Mutating a nanobody against a clostridial ABM domain-containing protein

The target is an ABM domain-containing protein from Clostridia: MITILAFMKALPGKENELAEVCALLANEVKVNEKGNFMYKVHVAAADPSEFILVEKYEDEQALEIHRNTAYLKEAKVKFQTLLAVPLQLKFLNELE

The starting binder is a nanobody: QVQLVESGGGLVQPGGSLRLSCAASGFTFSSYAMGWFRQDPGKEREFVAALDDFIDSTAYADSVKGRFTISRDNAKNTLYLQMNNPKPEDTAVYYCARYLVFGDDPEQPTGTYWGQGTQVTVSS

The two are predicted to dock like this:
């Protein structure tokens, strides 16, 4: 089980567009990626520009499949005009 | 089977240059972050540089910043380390590394595969 947090900061005025891109991406992951167990986008309660995506994958191969999808590559292109800072990832070890 | 094969090491003079290569096979090269580490005998491996195209991130150890450049050629499945202005303290075995996740700590990679290493010796 691989757990990843993806941290995104929307440019001012781009919050709704970023949310829409993330929602469409999450739907593609849900429909196409059997090795993905979670792909949920969250907005910080106190800051509408701060987004956190929670991702869970069965294994390394499932993550590799995700990273090679056309819809993720398309979303990444859109992120270039929507994000204030480069995407940051954090790998998590789940506690028992 | 993941394989990482380093080459291009050898003896170099201070102020010269050397380019290390790491040939990768057994995985989709473009999907992973890659890095270089180095190790002196009797010491722990030390981070040198890392690159993750997915998040547009490149990191360098302070000791090599401005002198070394990490790059990759995804068409050739090859990672490079261009070593300019090497110093005697850069003498070490250099290891290619594949990261599972680059994260916010490139010096402590998760899910790492290592090559066998290539010796770089900078004469004093």
């Amino acid at each position: 089980m691989i757990t990843i947090l993806a941290f995104m900061k929307a440019l001012p005025g781009k919050e709704n567009e970023l949310a829409e891109v993330c929602a469409l991406l999450a739907n593609e992951v849900k429909v196409n990626e059997k090795g993905n167990f979670m792909y949920k986008v969250h907005v910080a309660a106190a800051d509408p520009s701060e987004f956190i995506l929670v991702e869970k994958y069965e294994d390394e191969q499932a993550l590799e499949i995700h990273r090679n999808t056309a819809y993720l590559k398309e979303a990444k292109v859109k992120f270039q005009t929507l994000l204030a800072v480069p995407l940051q990832l954090k790998f998590l070890n789940e506690l028992e | 089977q993941v394989q990482l094969v380093e080459s291009g090491g050898g003896l170099v003079q201070p102020g010269g240059s050397l380019r290390l290569s790491c040939a990768a096979s057994g995985f989709t090269f473009s999907s992973y972050a890659m890095g270089w580490f180095r190790q002196d005998p009797g010491k722990e491996r030390e981070f040198v540089a890392a690159l993750d195209d997915f998040i547009d991130s490149t990191a360098y150890a302070d000791s090599v910043k401005g002198r070394f450049t990490i790059s990759r050629d995804n068409a050739k499945n090859t990672l490079y380390l261009q070593m300019n202005n090497p110093k005697p303290e850069d003498t070490a075995v250099y290891y290619c590394a594949r990261y599972l996740v680059f994260g916010d700590d490139p010096e402590q990679p998760t899910g790492t595969y290592w090559g066998q290493g290539t010796q770089v010796t900078v004469s004093s």

The site spans a helical patch of the target (Glu60, Leu63, Glu64, Arg67, Asn68, Leu72, Lys76), a loop (Pro86, Leu87) and a strand (Gln88 to Phe91). Residues are numbered sequentially along each chain, without an antibody numbering scheme. All structures and binding effects here are computed predictions, and none is a measurement. Each mutant is made from and compared with the reference, the best design so far. Mutations are always in the binder.

Does the S31N, D53I, F54L mutant retain, exceed or fall short of the reference's predicted binding? It falls short, with no reliable pose. In the reference, CDR1's Ser31 hydrogen-bonds to target Arg67 and Asn68. In CDR2, the backbones of Asp53 and Phe54 bond to target Lys76, and Phe54 lies against Leu72, Leu87 and Leu89. Leucine may fill that hydrophobic patch less well, but the three mutations cannot be separated.

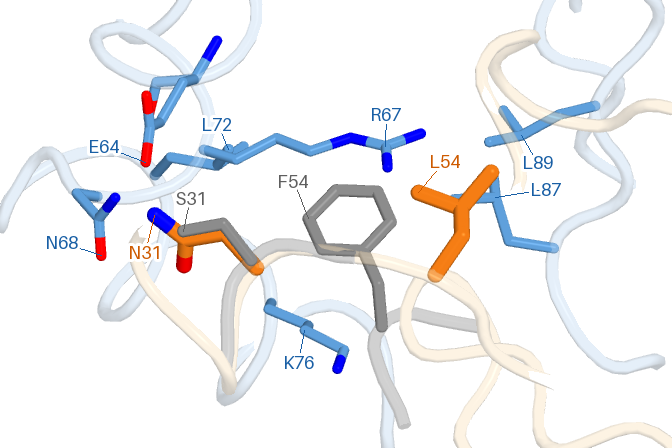
F54L and S31N laid onto the reference pose near target Arg67, Asn68, Leu72 and Lys76, with old side chains gray, new ones orange and target residues blue. In every panel, a dashed line is a polar contact in that particular model; the description keeps to bonds found in a majority of the models.

Is D104P a gain, a loss or neutral for predicted binding? A loss. Asp104 in CDR3 forms a salt bridge with target Lys90, which uncharged proline cannot make. The mutant has no dependable pose, suggesting that this reference relies on the charge pair to hold its loop.

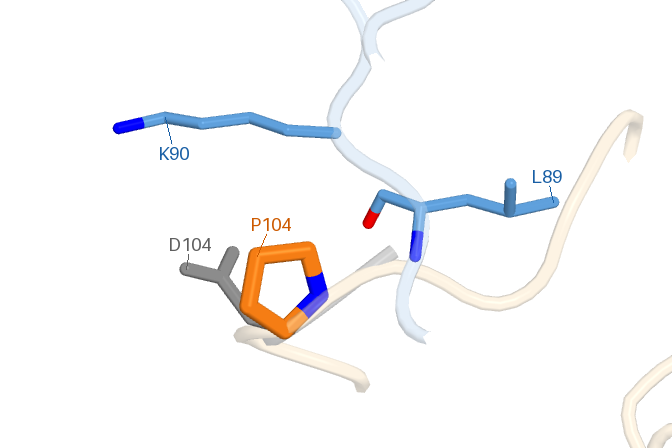
D104P with target Leu89 and Lys90.

Do Y32A, F54Y and L100I together help or harm predicted binding? They harm it, leaving the docking uncertain. Binder Tyr32 hydrogen-bonds to target Glu60 and rests against Glu60 and Glu64, beyond alanine's reach. Tyrosine adds a hydroxyl at binder Phe54's hydrophobic patch, and isoleucine reshapes CDR3's Leu100, which meets target Ile2, Glu60, Leu63 and Phe91. Any of these could be responsible.

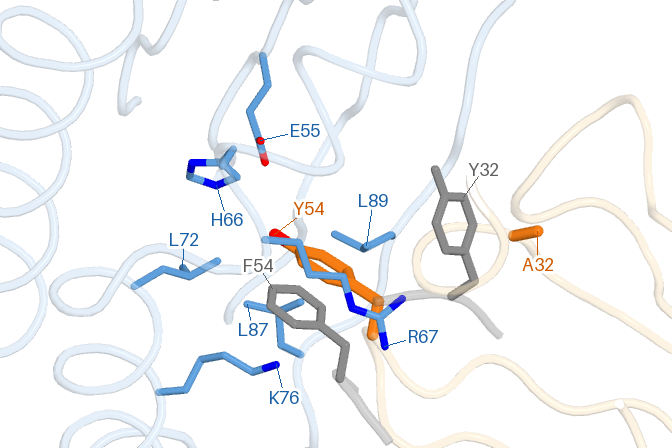
F54Y and Y32A with target residues including Arg67, Leu72, Lys76 and Leu89.

Would T110V be expected to disrupt binding? Yes, the predicted binding is weaker and the pose unreliable. Thr110 in CDR3 sits against target Phe91. Valine is similar in shape and should suit an aromatic neighbor, so the contacts do not explain the loss.

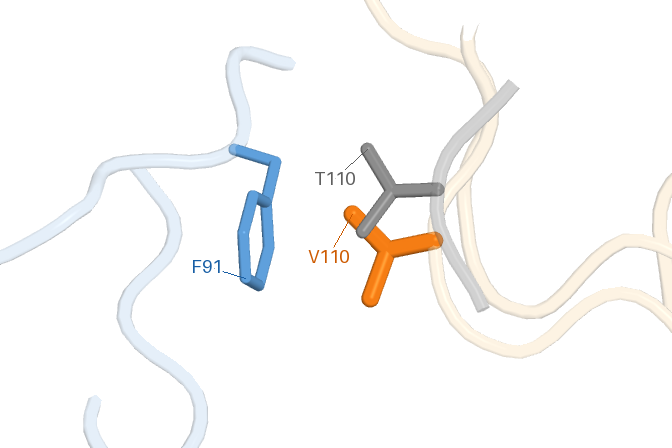
T110V with target Phe91.

What is the predicted consequence of S30K, F54Y and Y113W? Reduced binding, with no trustworthy pose. Binder Ser30 and Tyr113 only graze target Asn68 and Glu60, respectively, and both become bulkier. Both mutants containing F54Y have lost, which may mean the hydroxyl is unwelcome among the target's leucines, though neither isolates it.

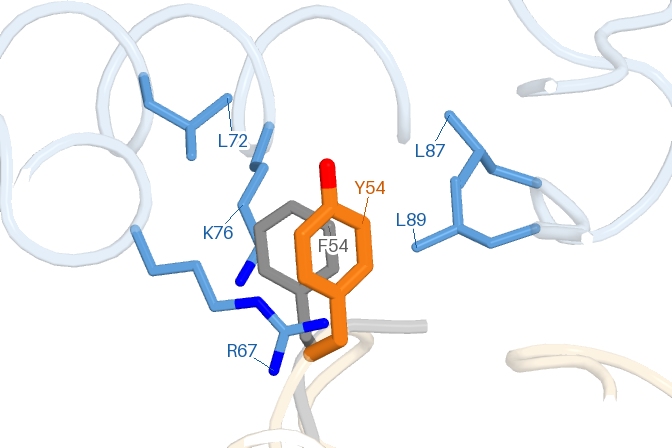
F54Y with target Arg67, Leu72, Lys76, Leu87 and Leu89.

For predicted binding, is R98Y an improvement or a regression? A regression. Arg98 at the base of CDR3 forms a salt bridge with target Glu60. Tyrosine has no positive charge to offer, which probably explains why the mutant finds no convincing pose.

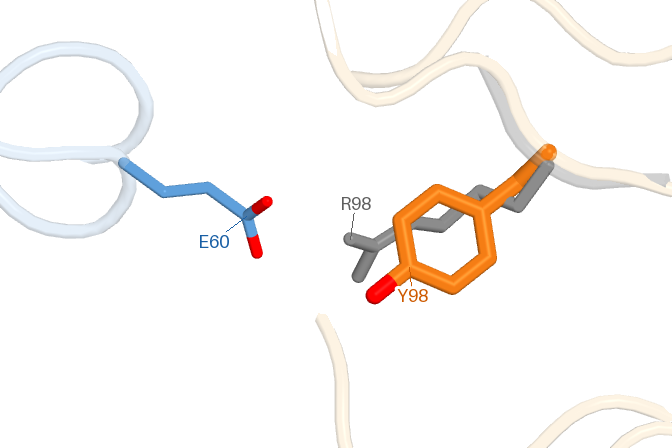
R98Y laid onto the reference pose beside target Glu60.

Does F27G retain, exceed or fall short of the reference's predicted binding? It falls short, and its placement is uncertain. Phe27 in CDR1 only brushes target Glu64, so there is little direct contact to lose. The ring may instead support the loop's shape, which flexible glycine could not do.

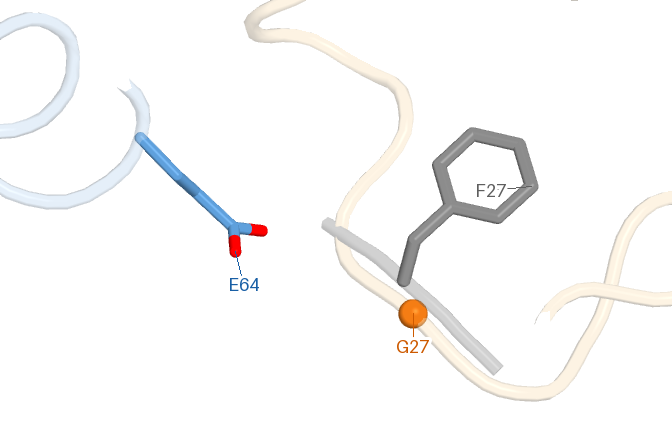
F27G laid onto the reference pose beside target Glu64.

Does F102D count as a gain, a loss or neutral for predicted binding? A gain, and this mutant becomes the reference. Phe102 in CDR3 has no lasting contact with the target, whereas Asp102 fits against target Lys90 and Phe91 and hydrogen-bonds to the Phe91 backbone. Binder Gly103 also gains a backbone-to-backbone bond with target Leu89.

In exchange, binder Leu100 gives up its packing with target Ile2 and Glu60, and Val101 its packing with Phe91. Hydrogen bonding along the target's strand appears to be worth more.

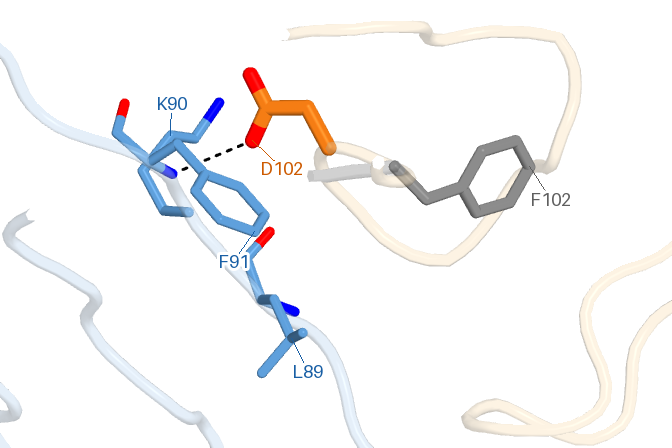
F102D with target Leu89, Lys90 and Phe91.

Does F27L help or harm predicted binding? It harms it. Leucine skims target Glu64 just as phenylalanine does, but binder Tyr32 loses its packing against target Glu60. With the glycine result, this suggests that the ring at 27 helps position CDR1.

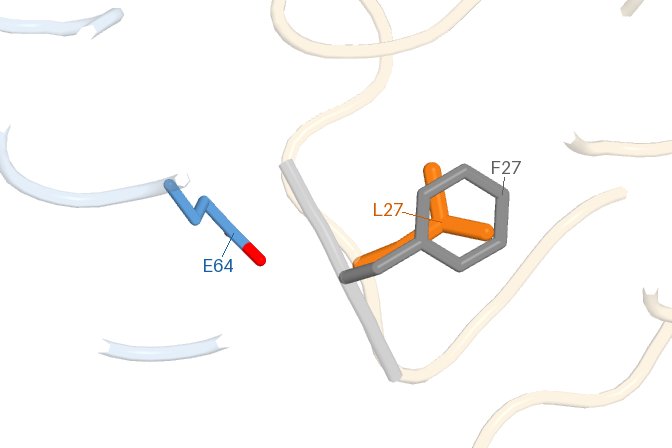
F27L with target Glu64.

Would S31K be expected to disrupt binding? Yes, predicted binding drops sharply and no reliable pose remains. Binder Ser31 nestles against target Arg67, bonds to it through the backbone, and also hydrogen-bonds to Asn68. A long, positive lysine probably crowds this spot and may be repelled by the arginine.

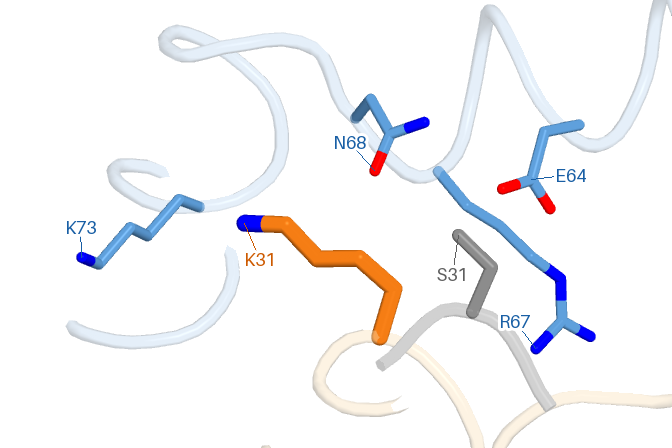
S31K with target Glu64, Arg67, Asn68 and Lys73.

What does D102I do to predicted binding? It reduces it. Isoleucine keeps none of Asp102's steady contacts with target Lys90 and Phe91. The bonds from binder Gly103 to target Leu89 and from binder Tyr32 to target Glu64 also go. Binder Asp53 regains its bond to target Lys76, and Leu100 its packing with Glu60, without making up the loss. Like phenylalanine, isoleucine lacks the hydrogen-bonding side chain this position seems to need.

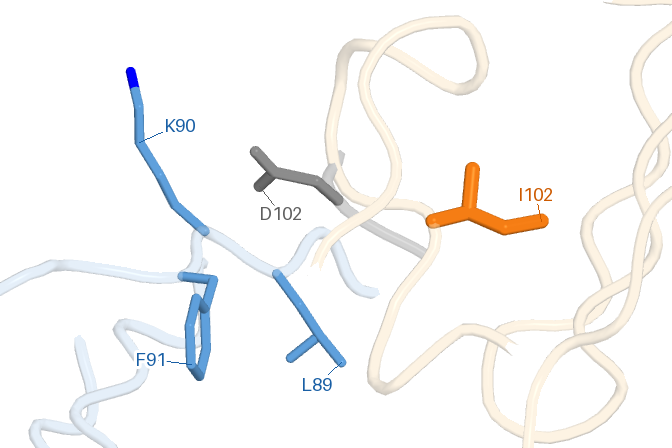
D102I with target Leu89, Lys90 and Phe91.

Is the F27L, S31T, L100I mutant a predicted improvement or regression? A large regression, with no credible pose. F27L already loses alone. Threonine adds a methyl where binder Ser31 meets target Arg67, and isoleucine moves the branch of binder Leu100, which contacts target Leu63 and Phe91. These conservative swaps may deepen the loss, but their shares are unknown.

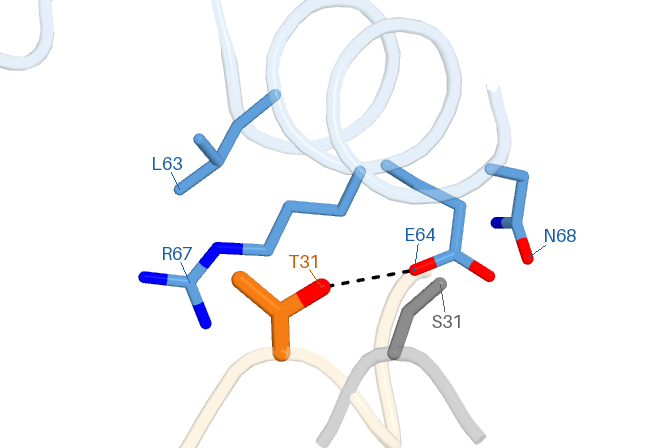
S31T with target Leu63, Glu64, Arg67 and Asn68.

Made in the current reference, does D104P retain, exceed or fall short of its predicted binding? It exceeds it and becomes the new reference. Since F102D, binder Asp104 has been hydrogen-bonding to and packing against target Gln88 instead of pairing with Lys90. Proline keeps the packing and loses the bond, while binder Asp102 loses its packing against Lys90.

The contacts alone do not explain the gain, though proline may stiffen the loop in a useful shape. The same mutation loses in the starting design, plausibly because there it removes a salt bridge.

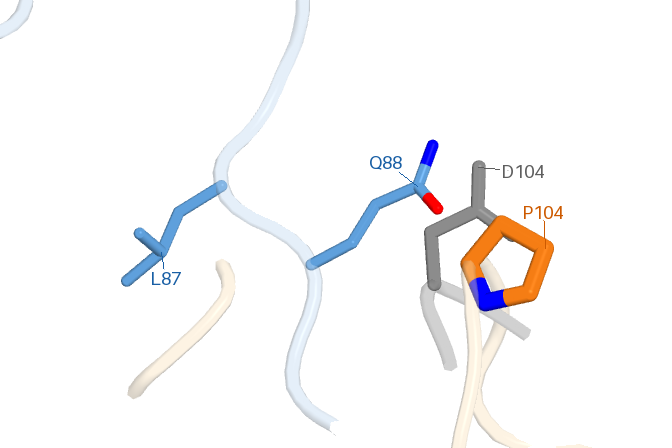
D104P with target Leu87 and Gln88.

Are T28S, F29I and S31A together a gain, a loss or neutral for predicted binding? A loss. In CDR1, Ser28 keeps threonine's packing and backbone bond with target Glu64 but drops the side-chain bond, and position 29 has no steady target contact either way. Ala31 lies against target Glu64 and Arg67 and keeps the backbone bond to Arg67, but loses serine's bond to Asn68.

Binder Ser30 takes up a bond to Asn68, and binder Ile55 and Asp102 gain packing with target Leu89 and Lys90, respectively. Binder Tyr32, however, loses its bond and packing with target Glu60. That may be the main cost, though it cannot be assigned to one mutation.

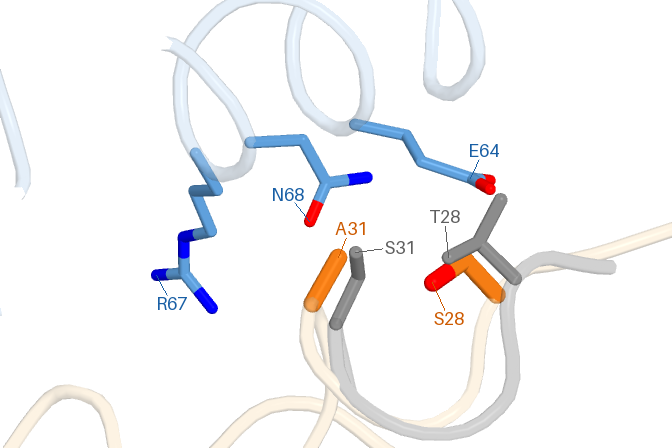
S31A and T28S with target Glu64, Arg67 and Asn68.

Does T28S alone help or harm predicted binding? Neither, really, and the reference stays. Binder Ser28 keeps the packing and backbone bond with target Glu64 and trades the side-chain bond to Glu64 for one to Asn68. The exchange looks even, which points to F29I, S31A or the combination as the source of the previous loss.

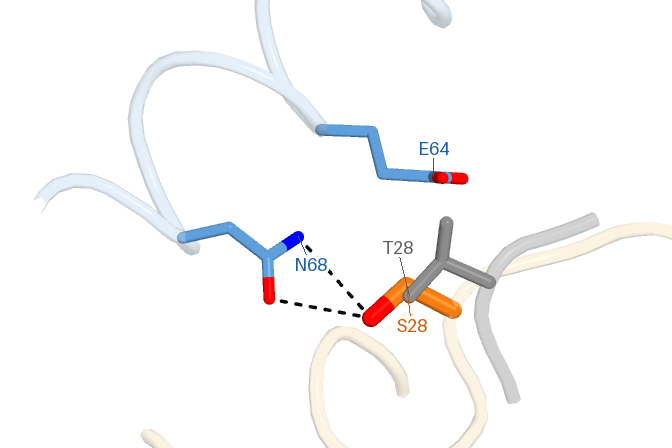
T28S with target Glu64 and Asn68.

Would V101Y be expected to disrupt binding? Yes, severely, and the predicted pose becomes unreliable. Val101 in CDR3 makes only glancing contact with target Leu89 and Phe91. A much larger ring may not fit there without displacing the neighboring Asp102 and Gly103 from the target's strand.

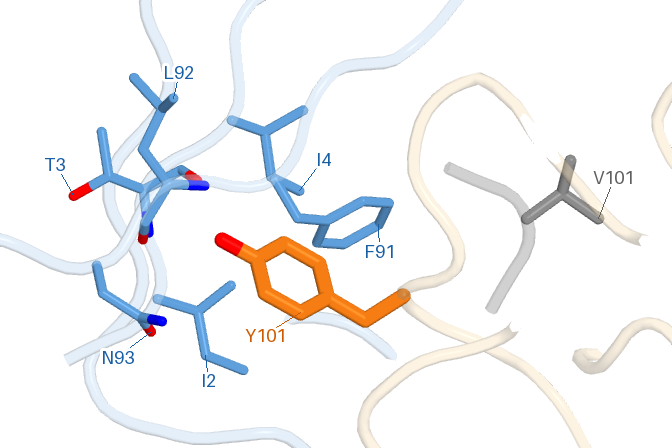
V101Y laid onto the reference pose near target Ile2, Ile4, Phe91 and Leu92.

What is the predicted consequence of F54A, R98K and L100P? Greatly reduced binding, with no settled pose. Alanine removes the binder ring that meets target Arg67, Leu72, Lys76, Leu87 and Leu89. Lysine keeps the charge facing target Glu60 but changes its geometry, and proline replaces the leucine against target Leu63 and Phe91 while constraining the backbone. Each could contribute.

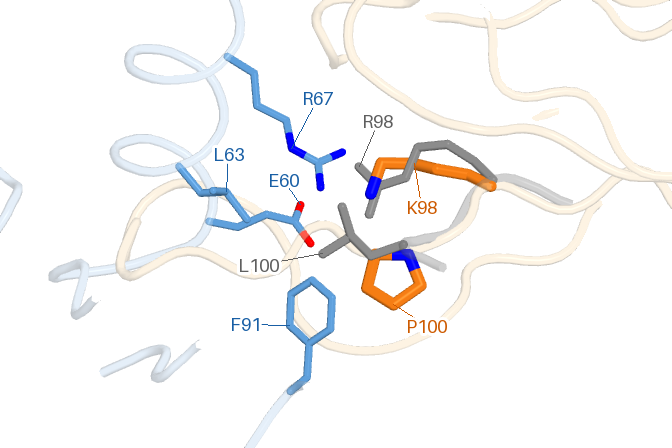
L100P and R98K laid onto the reference pose near target Glu60, Leu63, Arg67 and Phe91.

For predicted binding, is the Y32N, L100A, T110L mutant an improvement or a regression? A large regression, with the docking left in doubt. Binder Tyr32 packs and hydrogen-bonds with target Glu60 and Glu64, and asparagine is probably too short to do the same. Alanine strips away most of the side chain facing target Leu63 and Phe91, while leucine adds bulk beside Phe91. No single cause can be picked out.

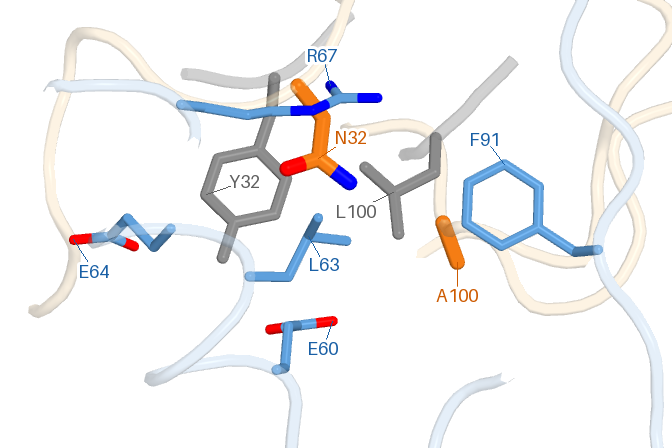
L100A and Y32N laid onto the reference pose near target Glu60, Leu63, Glu64 and Phe91.

Does the T28S, P109M, T110V mutant retain, exceed or fall short of the reference's predicted binding? It exceeds it, and all three mutations are kept. Binder Ser28 again swaps its side-chain bond from target Glu64 to Asn68. Position 109 in CDR3 has no steady target contact as proline or methionine, and Val110 rests against target Phe91 as threonine does. Binder Ile55 gains packing with target Leu89, and Asp102 with Lys90.

T28S is neutral alone and T110V loses in the starting design, so the gain may depend on context, perhaps on a change in the shape of CDR3. No one mutation can be credited.

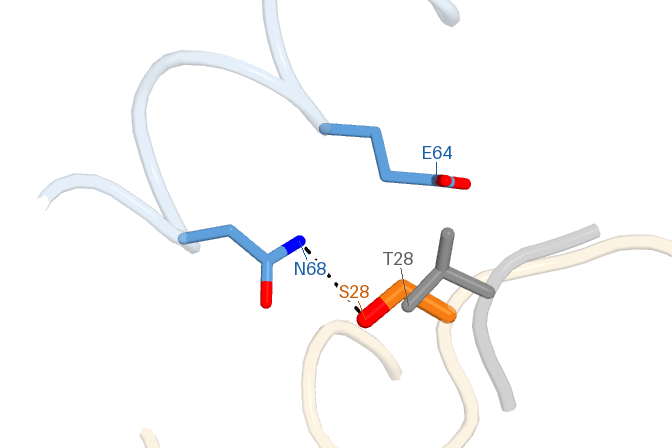
T28S with target Glu64 and Asn68.

The best design overall carries T28S, F102D, D104P, P109M and T110V. It has a confidently modelled interface and is predicted to bind far better than the starting nanobody: QVQLVESGGGLVQPGGSLRLSCAASGFSFSSYAMGWFRQDPGKEREFVAALDDFIDSTAYADSVKGRFTISRDNAKNTLYLQMNNPKPEDTAVYYCARYLVDGPDPEQMVGTYWGQGTQVTVSS

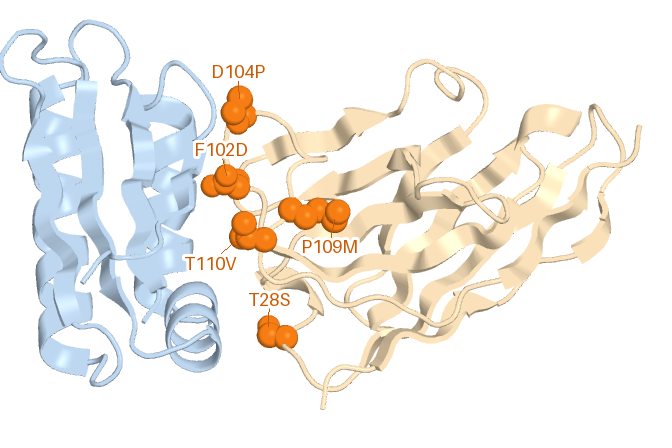
The whole final complex, with the target pale blue, the binder pale orange and side chains that differ from the start shown as orange spheres.

Along the target's strand, the predictions favor aspartate at binder position 102, which in the final model bonds to the Phe91 backbone and forms a salt bridge with Lys90. Binder Gly103 pairs with the target Leu89 backbone, and proline at 104 lies against Gln88, a choice favored only once Asp102 is present. Binder Leu100 and Val110 cover target Phe91, while Phe54 and Ile55 meet the target's leucine patch, although the evidence for Leu100 and Phe54 comes only from combined mutations and Ile55 is untested.

On the helical side, the predictions favor a positive Arg98 opposite target Glu60, and Tyr32 bonding to target Glu60 and Glu64. Small hydroxyl side chains suit binder positions 28 (serine or threonine) and 31 (serine), with Phe27 apparently supporting the loop. The changes to avoid are a hydrophobic residue at 102, a bulky ring at 101, lysine at 31, a smaller residue at 27 and loss of the charge at 98.